# Design review of a nanobody against human HMCES

Human HMCES is a protein that protects abasic sites in single-stranded DNA. The site considered here combined parts of helices and strands with several loops, and presented many polar and charged side chains among a few hydrophobic ones.

Target sequence: CGRTSCHLPRDVLTRACAYQDRRGQQRLPEWRDPDKYCPSYNKSPQSNSPVLLSRLHFEKDADSSERIIAPMRWGLVPSWFKESDPSKLQFNTTNCRSDTVMEKRSFKVPLGKGRRCVVLADGFYEWQRCQGTNQRQPYFIYFPQIKTEKSGSIGAADSPENWEKVWDNWRLLTMAGIFDCWEPPEGGDVLYSYTIITVDSCKGLSDIHHRMPAILDGEEAVSKWLDFGEVSTQEALKLIHPTENITFHAVSSVVNNSRNNTPECLAPV

Starting nanobody (VHH, 123 residues): EVQLVESGGRLVRTGGSLRLSCAASGFTFSTWAMGWFRQAPGKEREVVAAISWSGGITWHADFVKGRFTISRDNAKNTVYLQMNSLKPEDTAVYYCAAKSYQFYDSPKEYDYWGQGTQVTVSS

Predicted structure:
Amino acid sequence: CGRTSCHLPRDVLTRACAYQDRRGQQRLPEWRDPDKYCPSYNKSPQSNSPVLLSRLHFEKDADSSERIIAPMRWGLVPSWFKESDPSKLQFNTTNCRSDTVMEKRSFKVPLGKGRRCVVLADGFYEWQRCQGTNQRQPYFIYFPQIKTEKSGSIGAADSPENWEKVWDNWRLLTMAGIFDCWEPPEGGDVLYSYTIITVDSCKGLSDIHHRMPAILDGEEAVSKWLDFGEVSTQEALKLIHPTENITFHAVSSVVNNSRNNTPECLAPV
Amino acid sequence: EVQLVESGGRLVRTGGSLRLSCAASGFTFSTWAMGWFRQAPGKEREVVAAISWSGGITWHADFVKGRFTISRDNAKNTVYLQMNSLKPEDTAVYYCAAKSYQFYDSPKEYDYWGQGTQVTVSS
Repeated sequence: CGRTSCHLPRDVLTRACAYQDRRGQQRLPEWRDPDKYCPSYNKSPQSNSPVLLSRLHFEKDADSSERIIAPMRWGLVPSWFKESDPSKLQFNTTNCRSDTVMEKRSFKVPLGKGRRCVVLADGFYEWQRCQGTNQRQPYFIYFPQIKTEKSGSIGAADSPENWEKVWDNWRLLTMAGIFDCWEPPEGGDVLYSYTIITVDSCKGLSDIHHRMPAILDGEEAVSKWLDFGEVSTQEALKLIHPTENITFHAVSSVVNNSRNNTPECLAPV
Repeated sequence: EVQLVESGGRLVRTGGSLRLSCAASGFTFSTWAMGWFRQAPGKEREVVAAISWSGGITWHADFVKGRFTISRDNAKNTVYLQMNSLKPEDTAVYYCAAKSYQFYDSPKEYDYWGQGTQVTVSS
């Protein structure tokens, strides 16, 4: 997983993340660094995307079931990194394989500190290698959505007003992530950065790509992954598995260029 | 505190029309999706129609499509179900339900429920 869409305006995104705390109270996540949120149909590694994490990471004695939403850098920068420029990291931390997460120091250490997050997106992109050609077919992959009248398929619209209304009821993709906090050696703000945990693809996606993000399907899974105060690393890792509750459609090659930030990136072809 | 109160259910003849209302209080209605569900004797509760928080997107079950129309008035904190061309099969208790953002076709996903209003369609 190396490309996502996360394009909703901040206020809409916040409402989509409504949740209940452990006492059953309806809440919205509280933002940290909201001005760093950069919505786009075409997010790539090193860009910022919103993640959910427990309030307990920021406030002593906070209820660990309460959620913060914050933009973090995609591509985990380990706390022990010594260079002054994160782009000089010599290994790829965009993703973390679930089968080796406890063997890789860059991921094991922050995971042991309870640094679990939920990565938010509209969905993600994968490129299928087509037999008989050198072409790769991009797909947009997302949670199944309830079909609606006059909204048509995702990204397709018979009028501009119907296009924008598709997102009124969009179920955001929720992916399991690990984050870390890096203090630049020359000073400045702490850098928060994340990796997306990956698993073997489910049967439904296996013809597109052999790996998929670890998807947290439903509020129980999301709550358990986030709540490092009440859910151990060992228990949390049981949430990491493929899911068949996923759908997709082919998109045009417009998405191939990561500078393209238009609805065409995810429009069905 | 949170209350959903349905009204408008009554006895009507086959082919008749009826409008159900659901008045909401105790939460910020304009930011919540709403649904109408029904439960006939001996059957499980099923979704009839749903509407997004803004009213811009609606969904209707196939068995009512073309006959029922969901709508909402955010200024009055009310969601409606206009029921036309009623059939005896539409006889059920109709429930209003609220979900904080995204509507679903499963009752398990909804956070708040009304007490229901009886609709009876005579042959």

All structures and changes in binding were predicted by computer, and none was measured experimentally. Numbering is sequential along each chain and follows no antibody scheme. Each step was made from, and compared with, the best design so far, called the reference.

## Step 1: p.Phe103Thr

Phe103 in CDR3 had no assignable contacts, because the starting nanobody could not be placed reliably on HMCES. The threonine variant was expected to be an equally poor binder. Its placement was also uncertain, and the mutation was dropped.

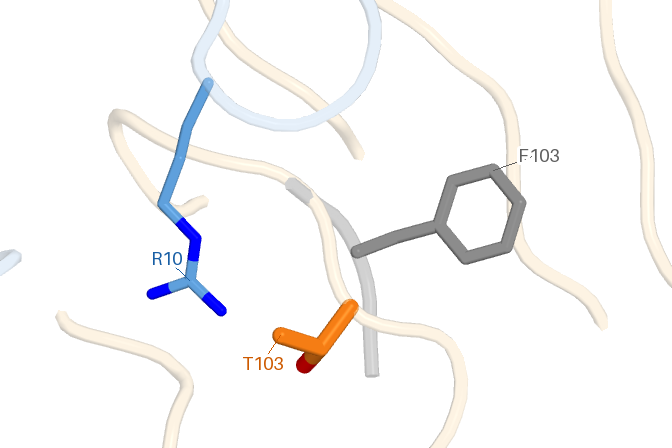
The p.Phe103Thr mutation with target Arg10, the old binder overlaid on the new pose (old side chain gray, new orange, target residues blue). The close-ups each come from a single predicted structure, whose polar contacts are dashed; the discussion ignores those that don't recur across predictions.

## Step 2: p.Trp32Tyr/p.Gln102Thr

Neither Trp32 in CDR1 nor Gln102 in CDR3 had known partners. Predicted binding stayed just as poor with the two smaller side chains. No dependable pose emerged, and neither was kept.

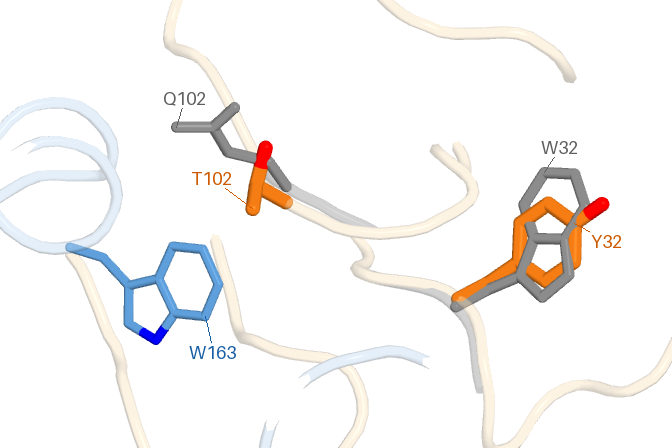
The p.Trp32Tyr/p.Gln102Thr pair with target Trp163, the old binder overlaid on the new pose.

## Step 3: p.Trp32Tyr/p.Gln102Tyr

The same two residues, still without defined contacts, both became tyrosine. This variant was expected to be no stronger a binder, but it became the reference. Its position on HMCES remained unresolved.

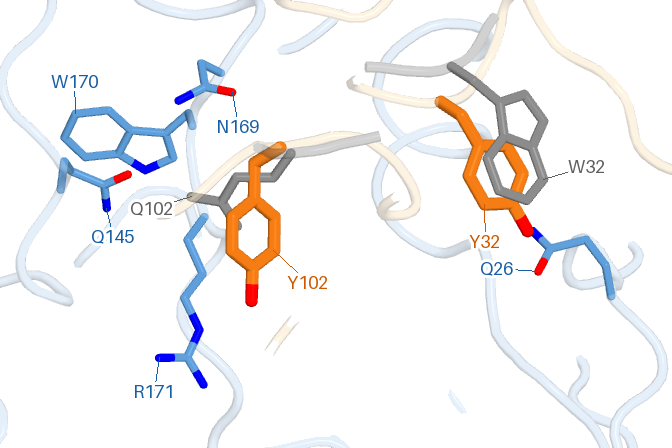
The p.Trp32Tyr/p.Gln102Tyr pair with target Gln26, Asn169 and Trp170.

## Step 4: p.Ser100Val/p.Tyr102Gln

In CDR3, whose contacts were still unknown, Ser100 became valine and Tyr102 returned to glutamine. Expected binding hardly moved. The docking was again unreliable, and the reference stood.

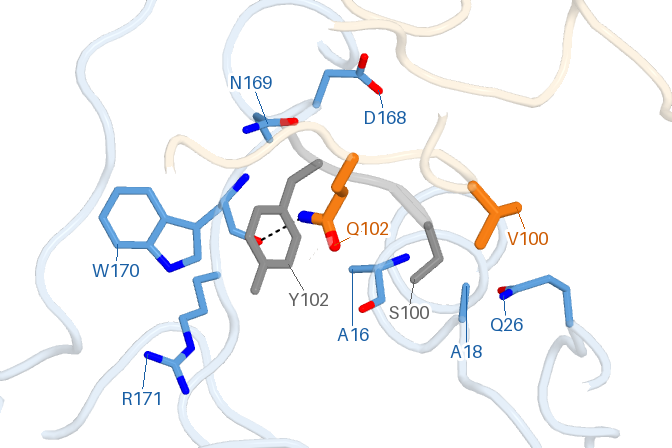
The p.Ser100Val/p.Tyr102Gln pair with target Ala16, Ala18, Gln26 and Asn169.

## Step 5: p.Lys99Arg/p.Ser100Pro/p.Tyr102Gln/p.Asp111Asn

Four CDR3 residues with no established partners changed together. The result was expected to be a far stronger binder and became the reference.

Pro100 now lay against target Ala18 and Gln26. Gln102 touched target Ala16 and Asn169 and hydrogen-bonded to the backbone of target Asp168 and Trp170. Asn111 bonded to target Gln20, while Arg99 made no consistent contact. Proline may have helped shape the loop, but no mutation was isolated, and Gln102 had not sufficed earlier.

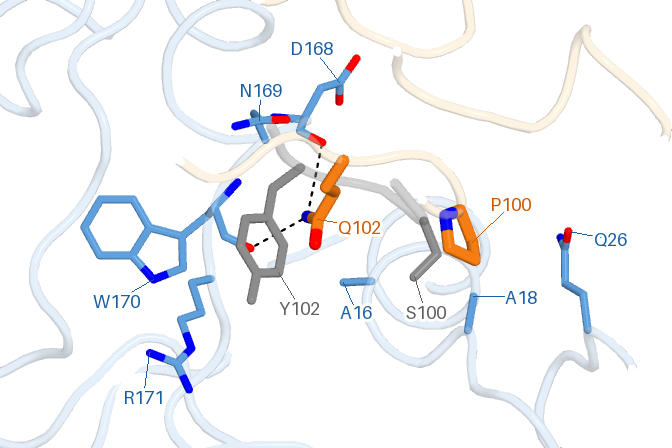
The p.Ser100Pro/p.Tyr102Gln pair with target Ala16, Ala18, Gln26 and Asp168 to Arg171.

## Step 6: p.Pro100Gln/p.Phe103Leu/p.Asn111Asp

Pro100 had touched target Ala18 and Gln26, Phe103 target Ile146 and Asn169, and Asn111 target Gln20. Replacing them left predicted binding about the same, and the reference was retained.

Gln100 covered proline's partners, and Asp111 hydrogen-bonded to target Gln26. Leu103 kept the contact with target Ile146 and a backbone bond to target Asn169, suggesting that an aromatic ring was dispensable.

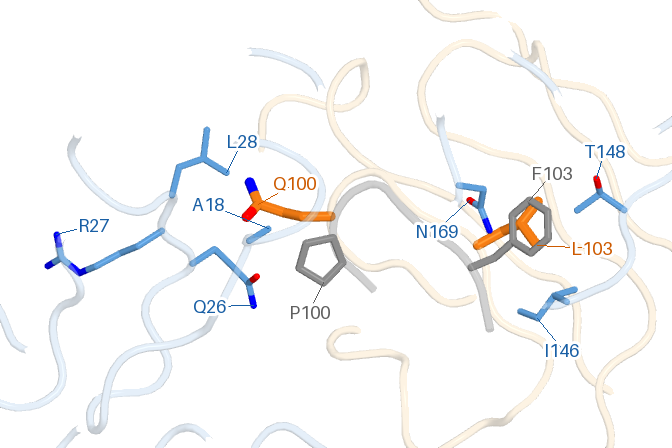
The p.Pro100Gln/p.Phe103Leu pair with target Ala18, Gln26, Ile146 and Asn169.

## Step 7: p.Arg99Lys/p.Pro100Ser/p.Asn111His

Arg99 had no regular partner, whereas Pro100 and Asn111 together met target Ala18, Gln20 and Gln26. The variant was expected to be a weaker binder, though with some doubt, and was set aside.

Ser100 hydrogen-bonded to target Gln26 and His111 to target Gln20, but Gln102 lost its bond to target Asp168. These contacts did not single out a cause.

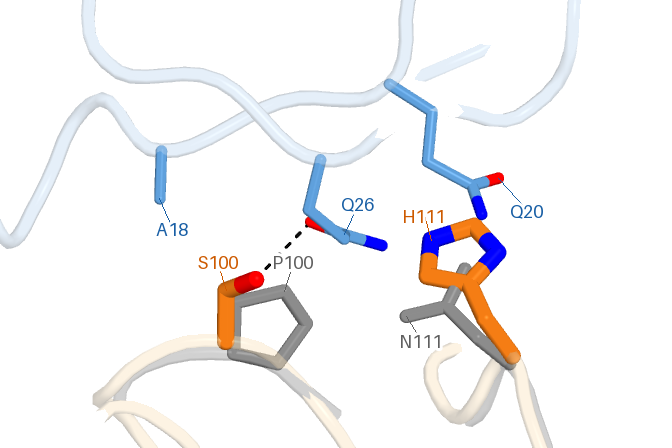
The p.Pro100Ser/p.Asn111His pair with target Ala18, Gln20 and Gln26.

## Step 8: p.Ser54His

Ser54 in CDR2 had no lasting contact with HMCES. With histidine there, the nanobody was expected to be a comparable binder, and the reference stayed.

His54 and Trp53 both hydrogen-bonded to target Asp168. Losses elsewhere, including Gln102's bond to that residue and Tyr32's contact with target Gln26, may have offset the gain.

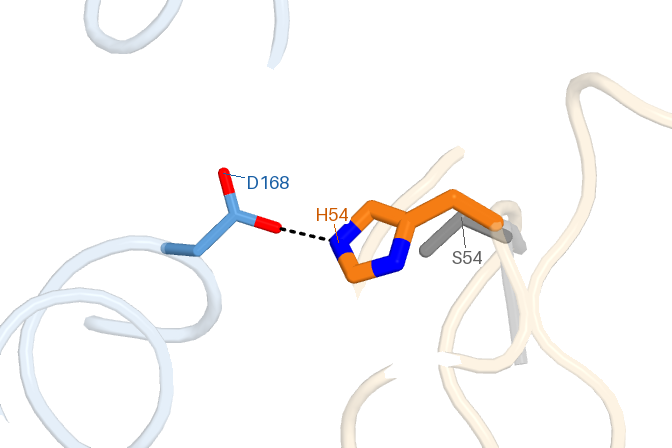
The p.Ser54His mutation with target Asp168.

## Step 9: p.Ser54Arg/p.Pro100Ser

Ser54 had been unengaged, and Pro100 had rested on target Ala18 and Gln26. A stronger binder was expected from this pair, which was carried forward.

Ser100 hydrogen-bonded to target Gln26 and Trp53 to target Asp168, and framework His60 reached target Glu149. Arg54 found no stable partner, although its charge may have suited the acidic surroundings. Neither mutation could be credited alone.

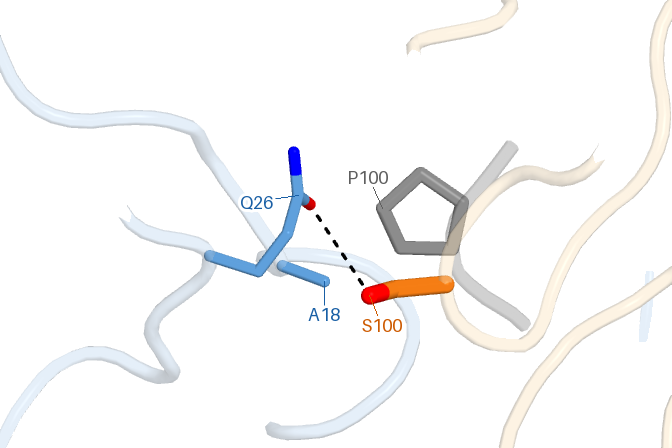
The p.Pro100Ser mutation with target Ala18 and Gln26.

## Step 10: p.Gly56Asp/p.Thr58Arg/p.Phe103Trp/p.Asn111Tyr

In CDR2, Gly56 had grazed target Lys165, and Thr58 had paired backbone to backbone with target Glu149. Phe103 had touched target Ile146 and Asn169, and Asn111 had bonded to target Gln20 and Gln26. The variant was expected to be a far weaker binder and was discarded.

Asp56 sat near the likewise negative target Glu164, Arg58 lost the backbone pairing, and Tyr111 touched both glutamines without hydrogen bonds. Trp103 kept phenylalanine's contacts. Repulsion and lost bonds plausibly outweighed gains such as Arg54's salt bridge to target Asp168.

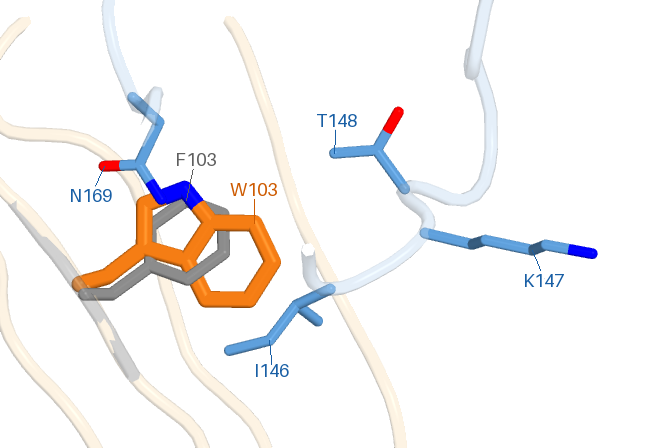
The p.Phe103Trp mutation with target Ile146, Thr148 and Asn169.

## Step 11: p.Ile57Tyr/p.Gln102Tyr/p.Phe103Thr

Ile57 in CDR2 had leaned on target Thr148, Glu164 and Lys165, while Gln102 and Phe103 both held target Asn169 and neighbouring surface. Predicted binding became far weaker, so the reference remained.

The nanobody could no longer be placed with confidence. The tyrosines may have been too bulky, or threonine too small and polar, but their effects could not be separated.

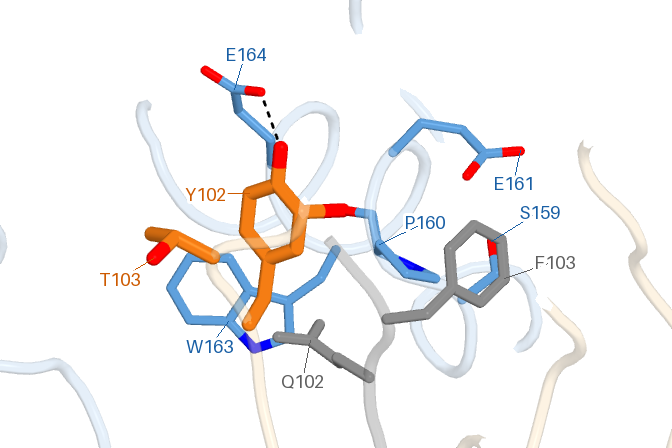
The p.Gln102Tyr/p.Phe103Thr pair with target Trp163 and Glu164, the old binder overlaid on the new pose.

## Step 12: p.Thr28Asp/p.Ser30Thr/p.Arg54His/p.Trp59Tyr

Of these CDR1 and CDR2 residues, only Trp59 had engaged HMCES, touching target Ile146 and bonding to the backbone of target Lys147. The variant, expected to be a slightly stronger binder, became the reference.

Tyr59 kept only the isoleucine contact, His54 brushed target Asp168, and Asp28 and Thr30 stayed free. The backbones of Gly55 and Gly56 gained bonds to target Ser151, suggesting a closer fit of CDR2.

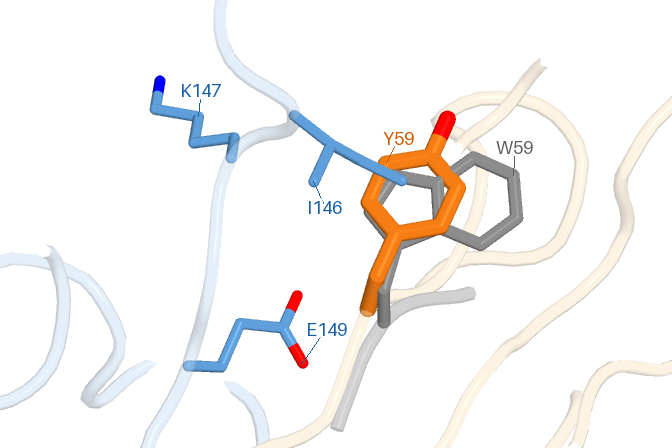
The p.Trp59Tyr mutation with target Ile146, Lys147 and Glu149.

## Step 13: p.Thr30Ser/p.Tyr101Phe

Thr30 had no persistent contact, and Tyr101 in CDR3 lay against target Arg15 and Leu28. Expected binding was essentially unchanged, and neither mutation was kept. Phe101 preserved both contacts, so the hydroxyl probably contributed little.

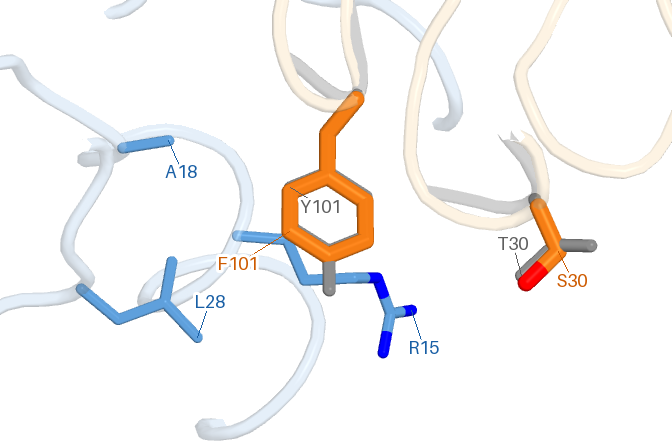
The p.Thr30Ser/p.Tyr101Phe pair with target Arg15, Ala18 and Leu28.

## Step 14: p.Thr30Ser/p.Gly35Ala/p.Ser52Ala/p.Ser100Pro/p.Glu109Asp

Thr30 and Gly35 in CDR1 and Ser52 in CDR2 had no steady partners. In CDR3, Ser100 had bonded to target Gln26, and Glu109 had skimmed target Arg171 and Gly218. A slightly stronger binder was expected, and all five mutations were carried forward.

Pro100 again met target Ala18 and Gln26, Tyr32 bonded to the latter, and Asp109 had no regular contact. The alanines may have steadied the loops. Serine at position 100 had also accompanied a gain, so proline was not clearly responsible.

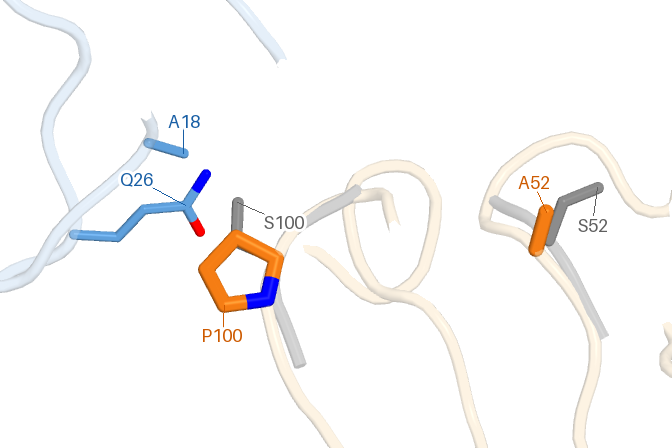
The p.Ser52Ala/p.Ser100Pro pair with target Ala18 and Gln26.

## Step 15: p.Ala52Ser/p.Phe103Ile

Ala52 had no firm contact, while Phe103 covered target Ile146, Thr148 and Asn169. The variant was expected to be about as strong a binder and was not adopted.

Ile103 touched target Thr148 and kept its backbone bond to target Asn169. New contacts by His60 and Tyr112 may have balanced CDR2's lost bonds to target Ser151.

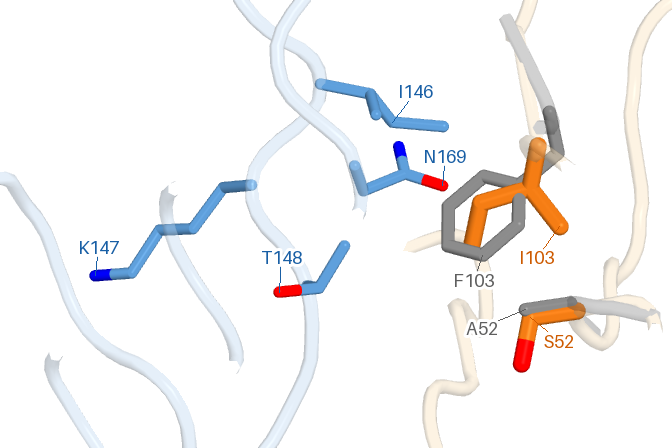
The p.Ala52Ser/p.Phe103Ile pair with target Ile146, Thr148 and Asn169.

## Step 16: p.Ala35Gly/p.Arg99Val

Neither Ala35 nor Arg99 had touched HMCES consistently. Their replacement was expected to give a weaker binder and was rejected.

The new residues also lacked partners, yet Tyr32, His54 and Ile57 lost interactions with target Gln26, Asp168 and Lys165, respectively. One or both old residues may have supported the loops from within.

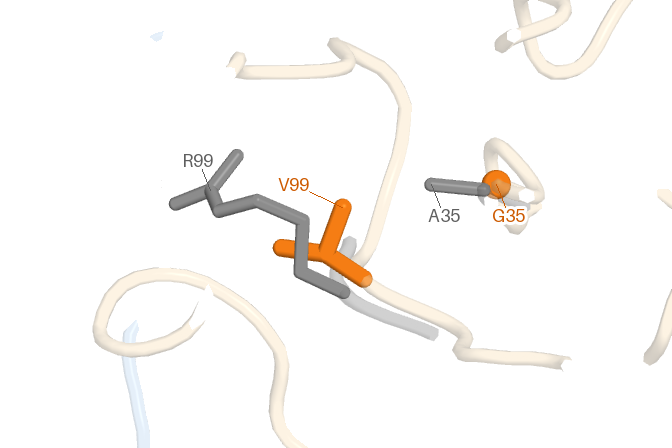
The p.Ala35Gly/p.Arg99Val pair, with no target residue near enough to draw.

## Step 17: p.Asp105Glu/p.Ser106Arg/p.Lys108Thr

In CDR3, Asp105 had rested on target Ile146, Ser106 had been free, and Lys108 had just reached target Asp217. The variant was expected to be a stronger binder and became the reference.

Arg106 formed a salt bridge with target Asp217, while Glu105 only grazed target Ile146 and Thr108 had no stable contact. The bridge plausibly outweighed repulsion from nearby target Arg171, although Arg106 was not tested alone.

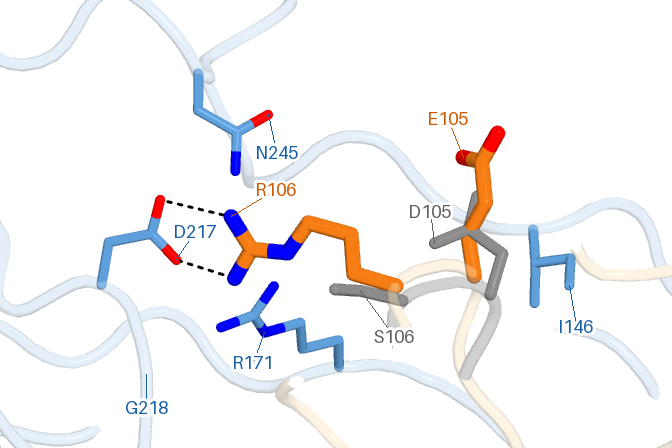
The p.Asp105Glu/p.Ser106Arg pair with target Ile146, Arg171 and Asp217.

## The design and its interface

Step 17 gave the best design overall, confidently placed and expected to be a far stronger binder than the start.

Final sequence: EVQLVESGGRLVRTGGSLRLSCAASGFDFSTYAMAWFRQAPGKEREVVAAIAWHGGITYHADFVKGRFTISRDNAKNTVYLQMNSLKPEDTAVYYCAARPYQFYERPTDYNYWGQGTQVTVSS

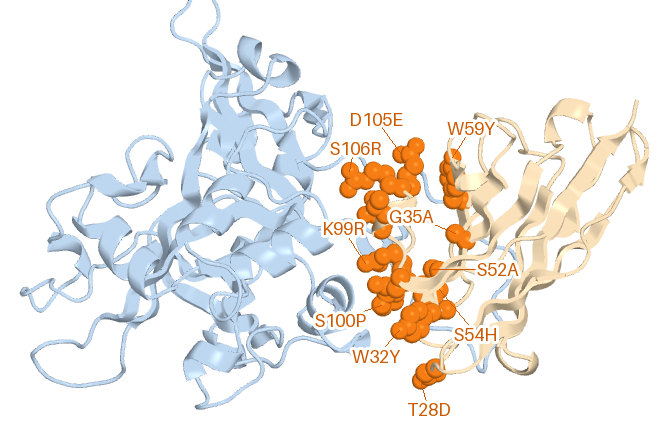
The whole complex, with HMCES pale blue, the nanobody pale orange and side chains that differ from the start as orange spheres.

The predictions favored an interface carried by CDR3 and CDR2. In CDR3, they favored an aromatic residue at 101 against target Arg15, glutamine at 102 bonding to the target backbone, and a hydrophobic residue at 103 near target Ile146 and Thr148. Position 100 accepted proline, serine or glutamine. A small polar residue suited 111, beside target Gln20, and arginine at 106 complemented target Asp217.

In CDR2, the favored design used the backbones of Gly55, Gly56 and Thr58 to hold target Ser151 and Glu149, with Ile57 and Tyr59 packing alongside. Framework Asp62 and Lys65 added salt bridges to target Lys147 and Glu149, and Tyr32 in CDR1 bonded to target Gln26.

The predictions disfavored combinations that put an acid at binder position 56, bulky residues at 57, 58, 102 or 111, or threonine at 103, as well as replacing Ala35 and Arg99 together. Each warning rested on grouped mutations, so the individual culprits remained uncertain.